Side-chain swaps in a minibinder against a DUF4186 domain-containing protein

Our target is a DUF4186 domain-containing protein, taken here as this sequence: MTKDEWYKQLFERLDNSKFRSSFHLKQKDIDYINEKGLDTIRQHAKEFIAKREAPAYIANDGKQTPMRGHPVFIAQHATATCCRDCIRKWHKMQPGKELSQVQQEYLVDVIMTWIQKEMERN

Our starting minibinder is: NEPEGPMGLTKTEAREMMRLLREDLVAEMGKEAIINDPAVHRAYVRSMRSFFPGYEEQIREVYQELVN

Computed backbone of the complex, before any changes:
Amino acid sequence: MTKDEWYKQLFERLDNSKFRSSFHLKQKDIDYINEKGLDTIRQHAKEFIAKREAPAYIANDGKQTPMRGHPVFIAQHATATCCRDCIRKWHKMQPGKELSQVQQEYLVDVIMTWIQKEMERN
Amino acid sequence: NEPEGPMGLTKTEAREMMRLLREDLVAEMGKEAIINDPAVHRAYVRSMRSFFPGYEEQIREVYQELVN
């Protein structure tokens, strides 16, 4: 399966989820992104994934990604990159192991793709 | 006063989001199995607790809507 086919299927699956498709960026989020710039937002996403998702063990899996606040947190819930159980189910990544750099870059790319789609939709 | 719990959601917001998650879980697991199969019920409750820590009353209320 090509990368483009994978992304198309992934975003179709996310759109079919009542829970995941309920997350949207509000004007406040869009203003923050425009103020900081997409490069800064990508760096924030890299830090959140590296610190909050990459470790092999996370004591309270699910609590590490708030439902409100930073636009990346919203994107993580919308793309199922918000906890290791979701990452296993939606992105097929093995739990119990530290995420590799390639895996982390993939998760960041998914997050940023969703954010860019939301920015274009508005 | 309204926002509470570690996720910063009001009780009303949490219930609304739980109903959306419940629809996904029912589609995945099956309504009858969530109600009648103890292992499936535990997986349903585990999922709700993972997304909505600190909202035990609301989790029970949303489940009861499914049973009723």

None of these binders has been made or tested, so every structure and binding effect you will meet is computed rather than measured.

1. We begin with L21F, in the binder's first helix. The way I see it, this swap is a predicted loss for binding. L21 rests against target F19, and with phenylalanine in its place the binder has no reliably modelled position on the target. The ring may be too bulky, though there are no new contacts to confirm that. The starting design remains our baseline.

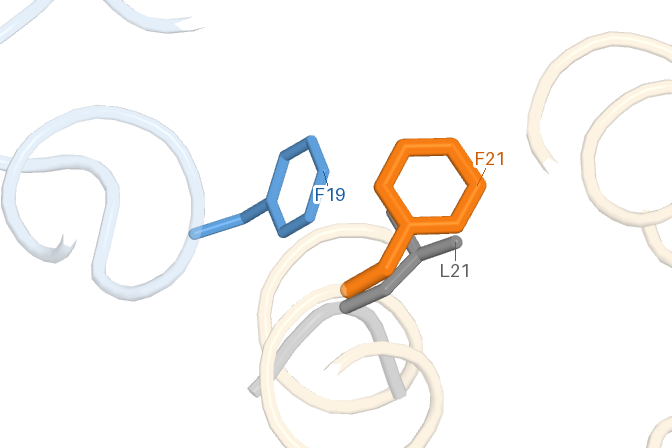
L21F beside target F19, with the old side chain in gray, the new one in orange and target residues in blue. Throughout, dashed lines are the polar contacts of just the one model drawn; a bond that most other predictions lack is treated as absent in the text.

2. Now F51H, in the third helix. Next to the baseline, this design is predicted to bind far better. Phenylalanine lies against target F19, R20, M67 and C86; histidine keeps F19 and hydrogen-bonds to R20. Elsewhere, binder E4 gains a salt bridge to target R68, while binder S50 loses its hydrogen bond to the backbone of target D61. I infer that a polar ring suits the neighbouring arginine better. F51H joins the baseline.

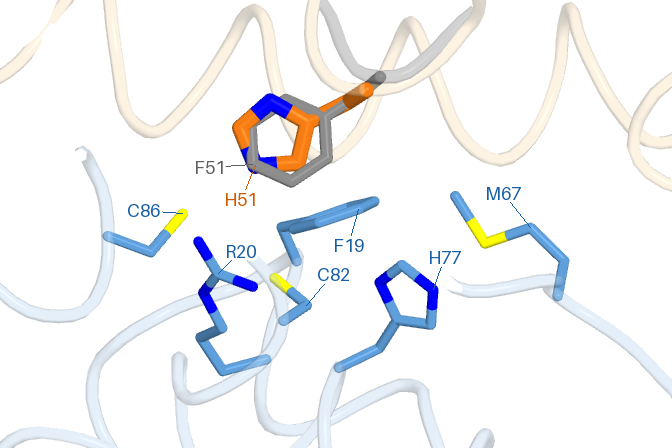
F51H among target F19, R20, M67, H77, C82 and C86.

3. For L21A, the predicted change in binding is essentially none. Alanine still reaches target F19, and binder M7 picks up a backbone-to-backbone hydrogen bond with target M67. Position 21 seems to tolerate losing bulk more readily than gaining it. We keep leucine.

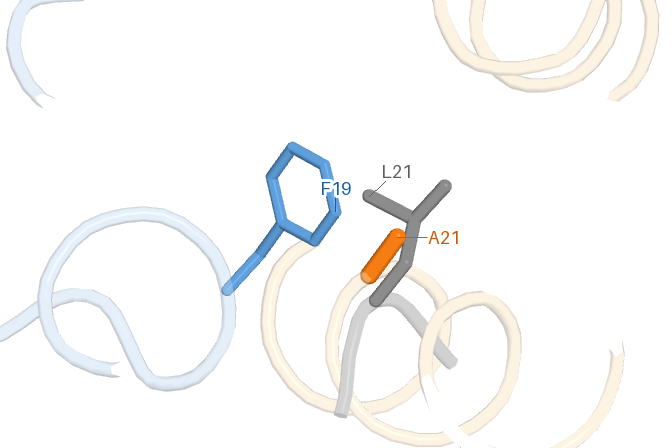
L21A next to target F19.

4. Take D24V, in the first helix. The verdict is a large predicted loss. Aspartate sits against target S17 and K18, hydrogen-bonding to S17 and to the backbone of K18 and F19. Valine's side chain cannot make those bonds and only grazes the three residues. The binder also loses L20's contact with target K18 and E28's salt bridge to target K89. A new salt bridge from binder E23 to target K18 and a backbone bond from binder M7 to target M67 apparently cannot compensate.

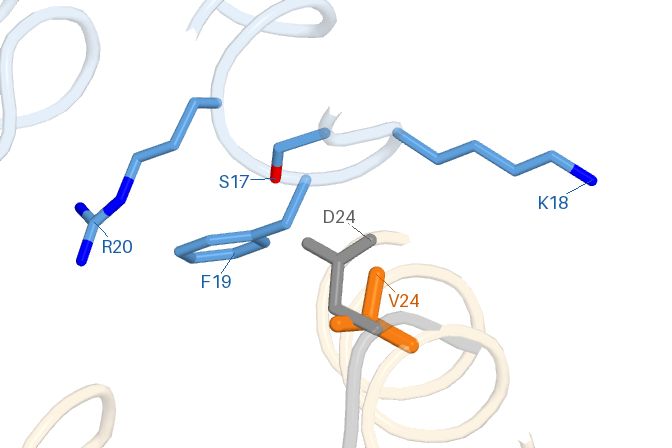
D24V with target S17, K18, F19 and R20.

5. For M7N, in the loop before the first helix, the call is that predicted binding stays about level with the baseline. Asparagine touches target M67 just as methionine does, and binder L9 adds a contact with target R68. A hydrophobic side chain seems unnecessary here, but the swap is not carried forward.

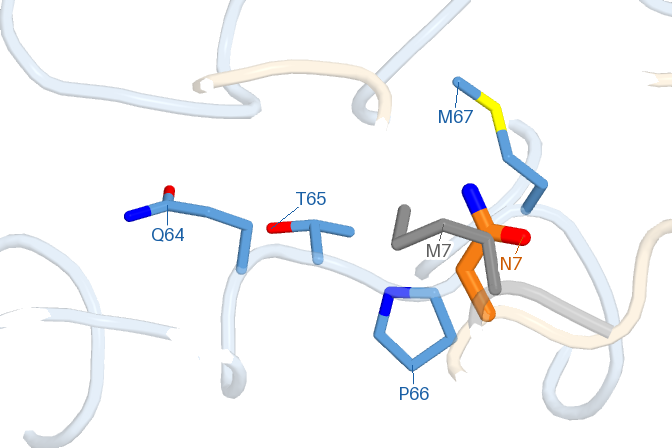
M7N alongside target Q64, T65, P66 and M67.

6. As I read it, M17K, in the first helix, is a large gain for predicted binding. Methionine contacts target F19, F23 and M67. Lysine gives up M67, keeps both rings, and hydrogen-bonds to the side chain and backbone of target S22. Binder M7 also gains its backbone bond to target M67. Lysine probably does two jobs, covering the rings with its carbon chain while its amino group reaches a polar partner. M17K enters the baseline.

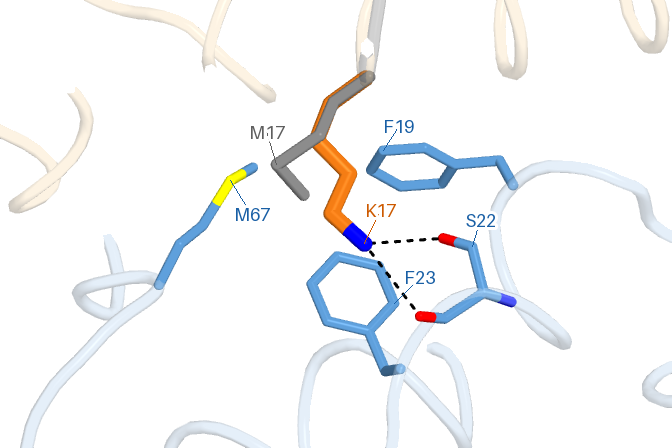
M17K with target F19, S22, F23 and M67.

7. Compared with that baseline, the L9Y design is expected to bind worse. Leucine and tyrosine both lean on target M67 from the binder's opening loop, so the contacts do not explain the difference. Leucine stays.

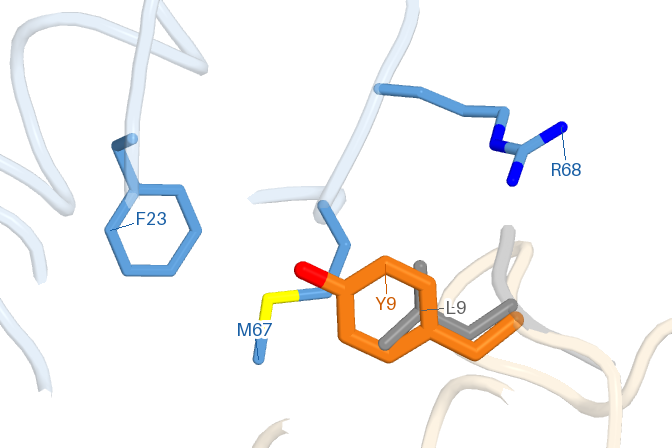
L9Y near target F23, M67 and R68.

8. With M7S, the computed change in binding is negligible. Here methionine touches target Q64, P66 and M67 and shares a backbone hydrogen bond with M67, whereas serine hardly reaches even M67. Since so much contact can go at so little cost, I suspect it contributes little. The baseline keeps M7.

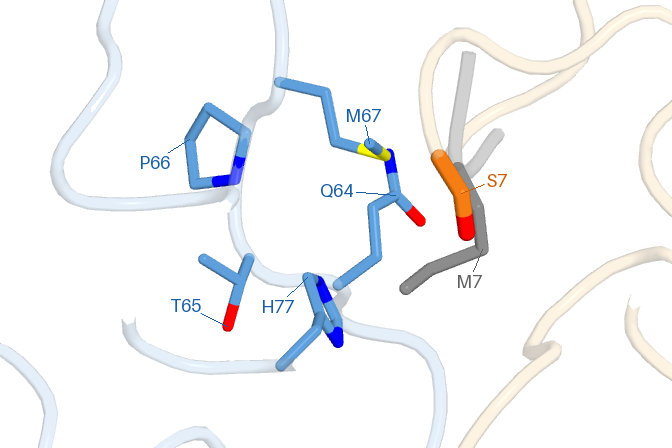
M7S beside target Q64, T65, P66, M67 and H77.

9. Next comes K17G, and the verdict is a large loss in predicted binding. Glycine has no side chain to cover target F19 and F23 or to bond with target S22, and only a faint contact with F19 survives. Glycine also tends to destabilize helices, which may add to the cost.

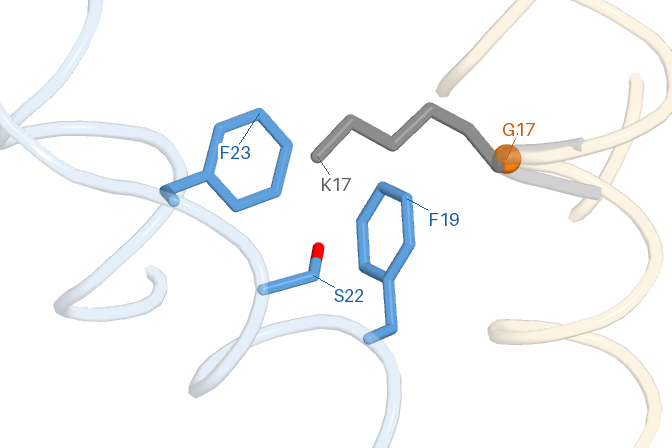
K17G facing target F19, S22 and F23.

10. For D24S, the call is predicted binding far weaker than the baseline's. Aspartate hydrogen-bonds to target S17 and the backbone of K18 and F19; the serine design yields no trustworthy bound arrangement. Polarity alone seems insufficient, perhaps because a short, neutral hydroxyl lacks the reach and charge of a carboxylate.

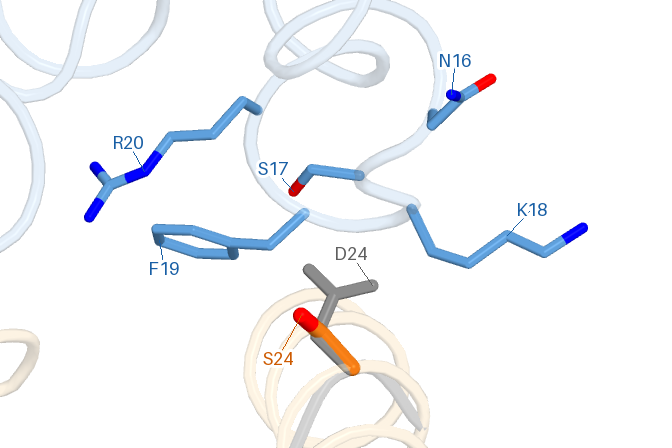
D24S laid onto the earlier design's pose, with target N16, S17, K18, F19 and R20.

11. To my eye, E23A, in the first helix, is a predicted gain for binding. Both glutamate and alanine rest against target K18, so the contacts leave the gain unexplained. Glutamate has no salt bridge to lose in this baseline, and alanine's preference for helices might help. We carry E23A forward with F51H and M17K.

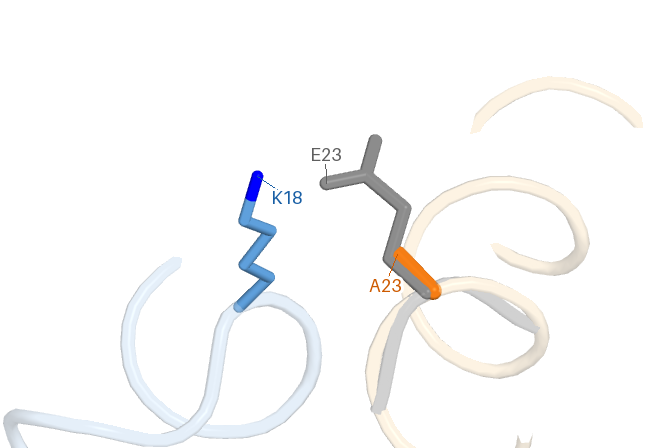
E23A next to target K18.

12. Set beside the updated baseline, the M7Y design is predicted to bind worse. Tyrosine keeps the contact with target P66 and reaches target K63, hydrogen-bonding to its backbone, but loses methionine's contact and backbone bond with target M67. Serine gives up most of that harmlessly, so I suspect the trouble is accommodating a large ring. Notice that a new hydrogen bond does not guarantee a gain.

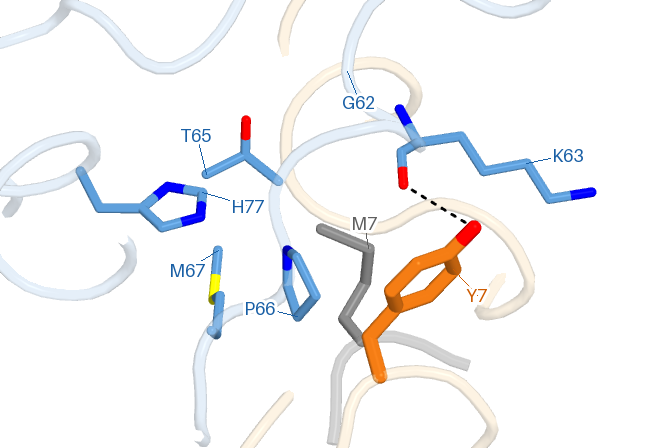
M7Y among target G62, K63, T65, P66, M67 and H77.

13. For K17L, the predicted change in binding is a decrease. Leucine holds on to target F19 but loses F23 and the hydrogen bonds to S22. A shorter, purely hydrophobic side chain appears to do only part of lysine's job, and K17 stays.

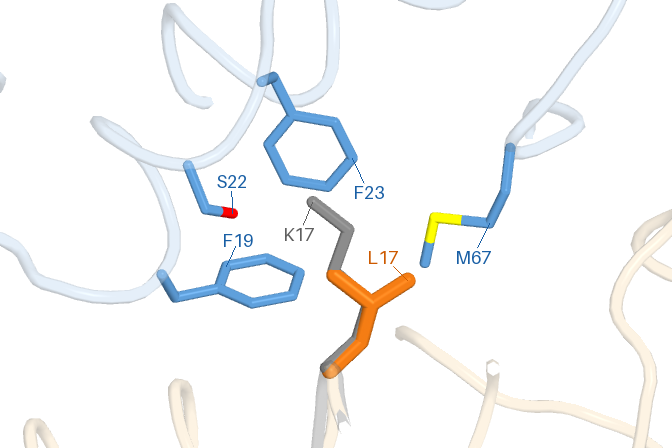
K17L with target F19, S22, F23 and M67.

14. Consider E28Q, further along the first helix. The predicted verdict is neutral. Glutamate forms a salt bridge with target K89, while glutamine makes no lasting contact with the target. That bridge may be worth little, as is common when water competes for the charges. We keep E28.

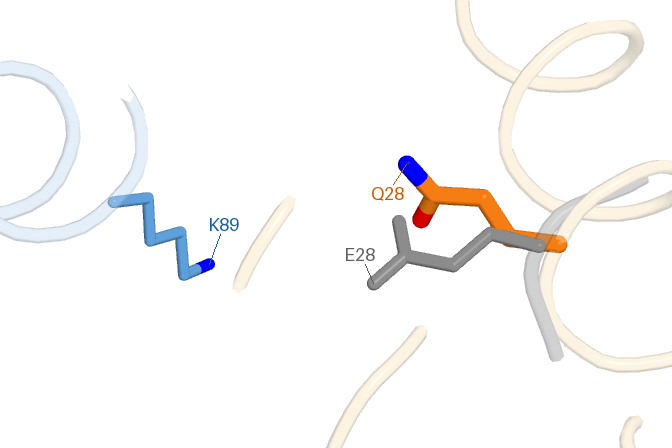
E28Q opposite target K89.

15. For F52Y, in the loop after the third helix, the call is a steep fall from the baseline in predicted binding. Phenylalanine nestles against target F19 and M67; with tyrosine, the binder cannot be placed with confidence. The only addition is a hydroxyl, so my inference is that this hydrophobic spot has no room or no partner for it.

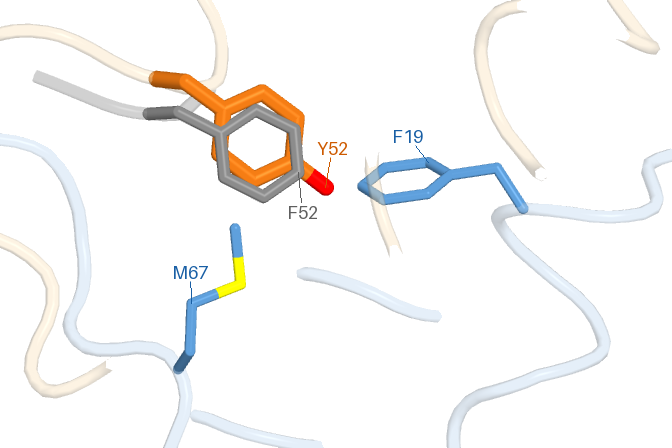
F52Y beside target F19 and M67.

16. The way I see it, K17M is a loss for predicted binding. Restoring the starting residue keeps target F19 and F23 and regains M67, but forfeits the hydrogen bonds to S22. This supports the idea that lysine's polar tip is worth more than the extra hydrophobic contact.

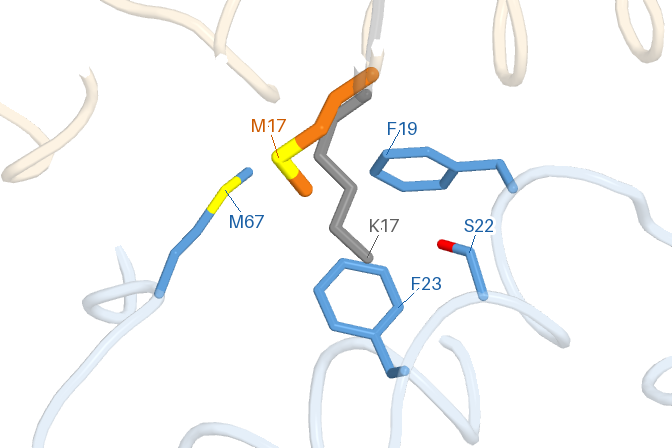
K17M among target F19, S22, F23 and M67.

17. Next to the baseline, the D24M design is expected to bind far worse. Methionine cannot reproduce aspartate's hydrogen bonds to target S17, K18 and F19, and no dependable complex emerges. With valine, serine and methionine all faring badly, the carboxylate itself is probably what matters.

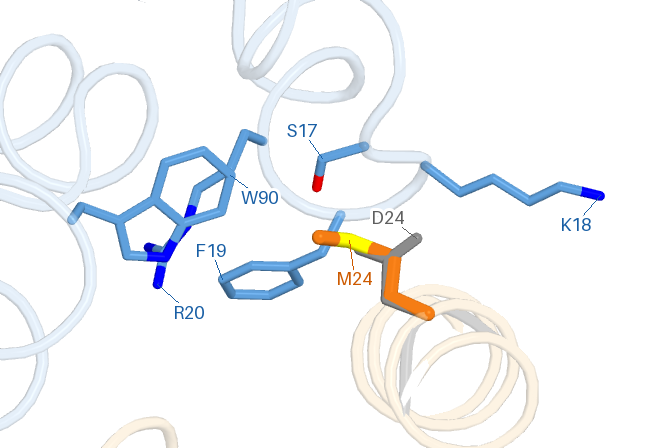
D24M laid onto the earlier design's pose, with target S17, K18, F19, R20 and W90.

18. With E28K, the modelled change in binding is about nil. The salt bridge to target K89 disappears, and the new lysine finds no steady partner. Even reversing the charge is tolerated, which again suggests that the bridge is dispensable. The baseline is unchanged.

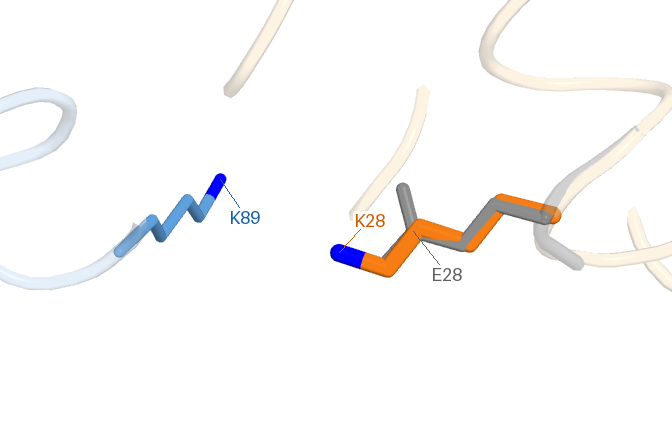
E28K opposite target K89.

19. Take P53I, in the loop after the third helix. The verdict is a large predicted loss. Proline lies against target K63, whereas isoleucine contacts target D61 and Q64, and the backbone of binder S50 gains a hydrogen bond to Q64. Proline's rigid ring may hold this loop in a shape that serves neighbouring H51 and F52, something the new contacts would not replace.

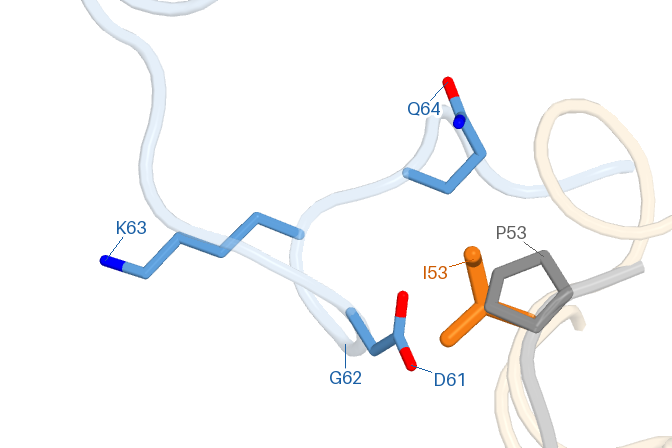
P53I alongside target D61, G62, K63 and Q64.

The best design of the series carries F51H+M17K+E23A and is predicted to bind far better than the start, with a confidently modelled interface. Its sequence is: NEPEGPMGLTKTEAREKMRLLRADLVAEMGKEAIINDPAVHRAYVRSMRSHFPGYEEQIREVYQELVN

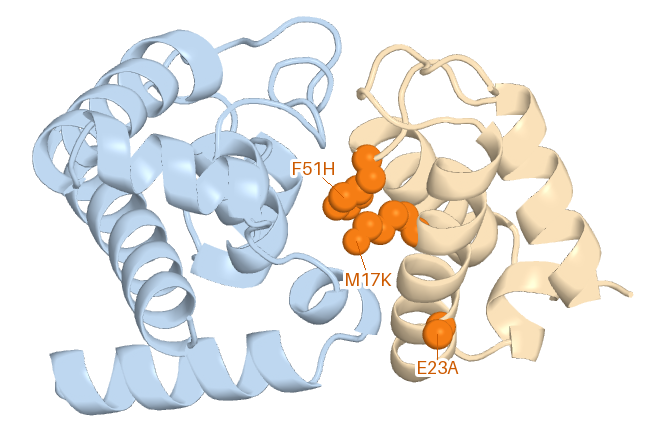
The whole final complex, with the target in pale blue, the binder in pale orange and the side chains of F51H+M17K+E23A as orange spheres.

So what does this target want? The predictions favor a binder that surrounds target F19 and makes hydrogen bonds close by. On the binder, that means aspartate at 24 for target S17 and the adjoining backbone, lysine at 17 to span target F19 and F23 and reach S22, and histidine at 51 to touch target F19 while bonding to R20. In the binder's loops, they favor phenylalanine at 52 and leucine at 9, both against target M67, and proline at 53 against target K63.

Elsewhere on the binder, small side chains often suffice: the predictions prefer alanine to glutamate at 23, and accept alanine at 21 and serine or asparagine at 7. The charge at 28 makes little difference. They advise against phenylalanine at 21, tyrosine at 7, 9 or 52, isoleucine in place of P53, and giving up the hydrogen-bonding groups of D24 or K17.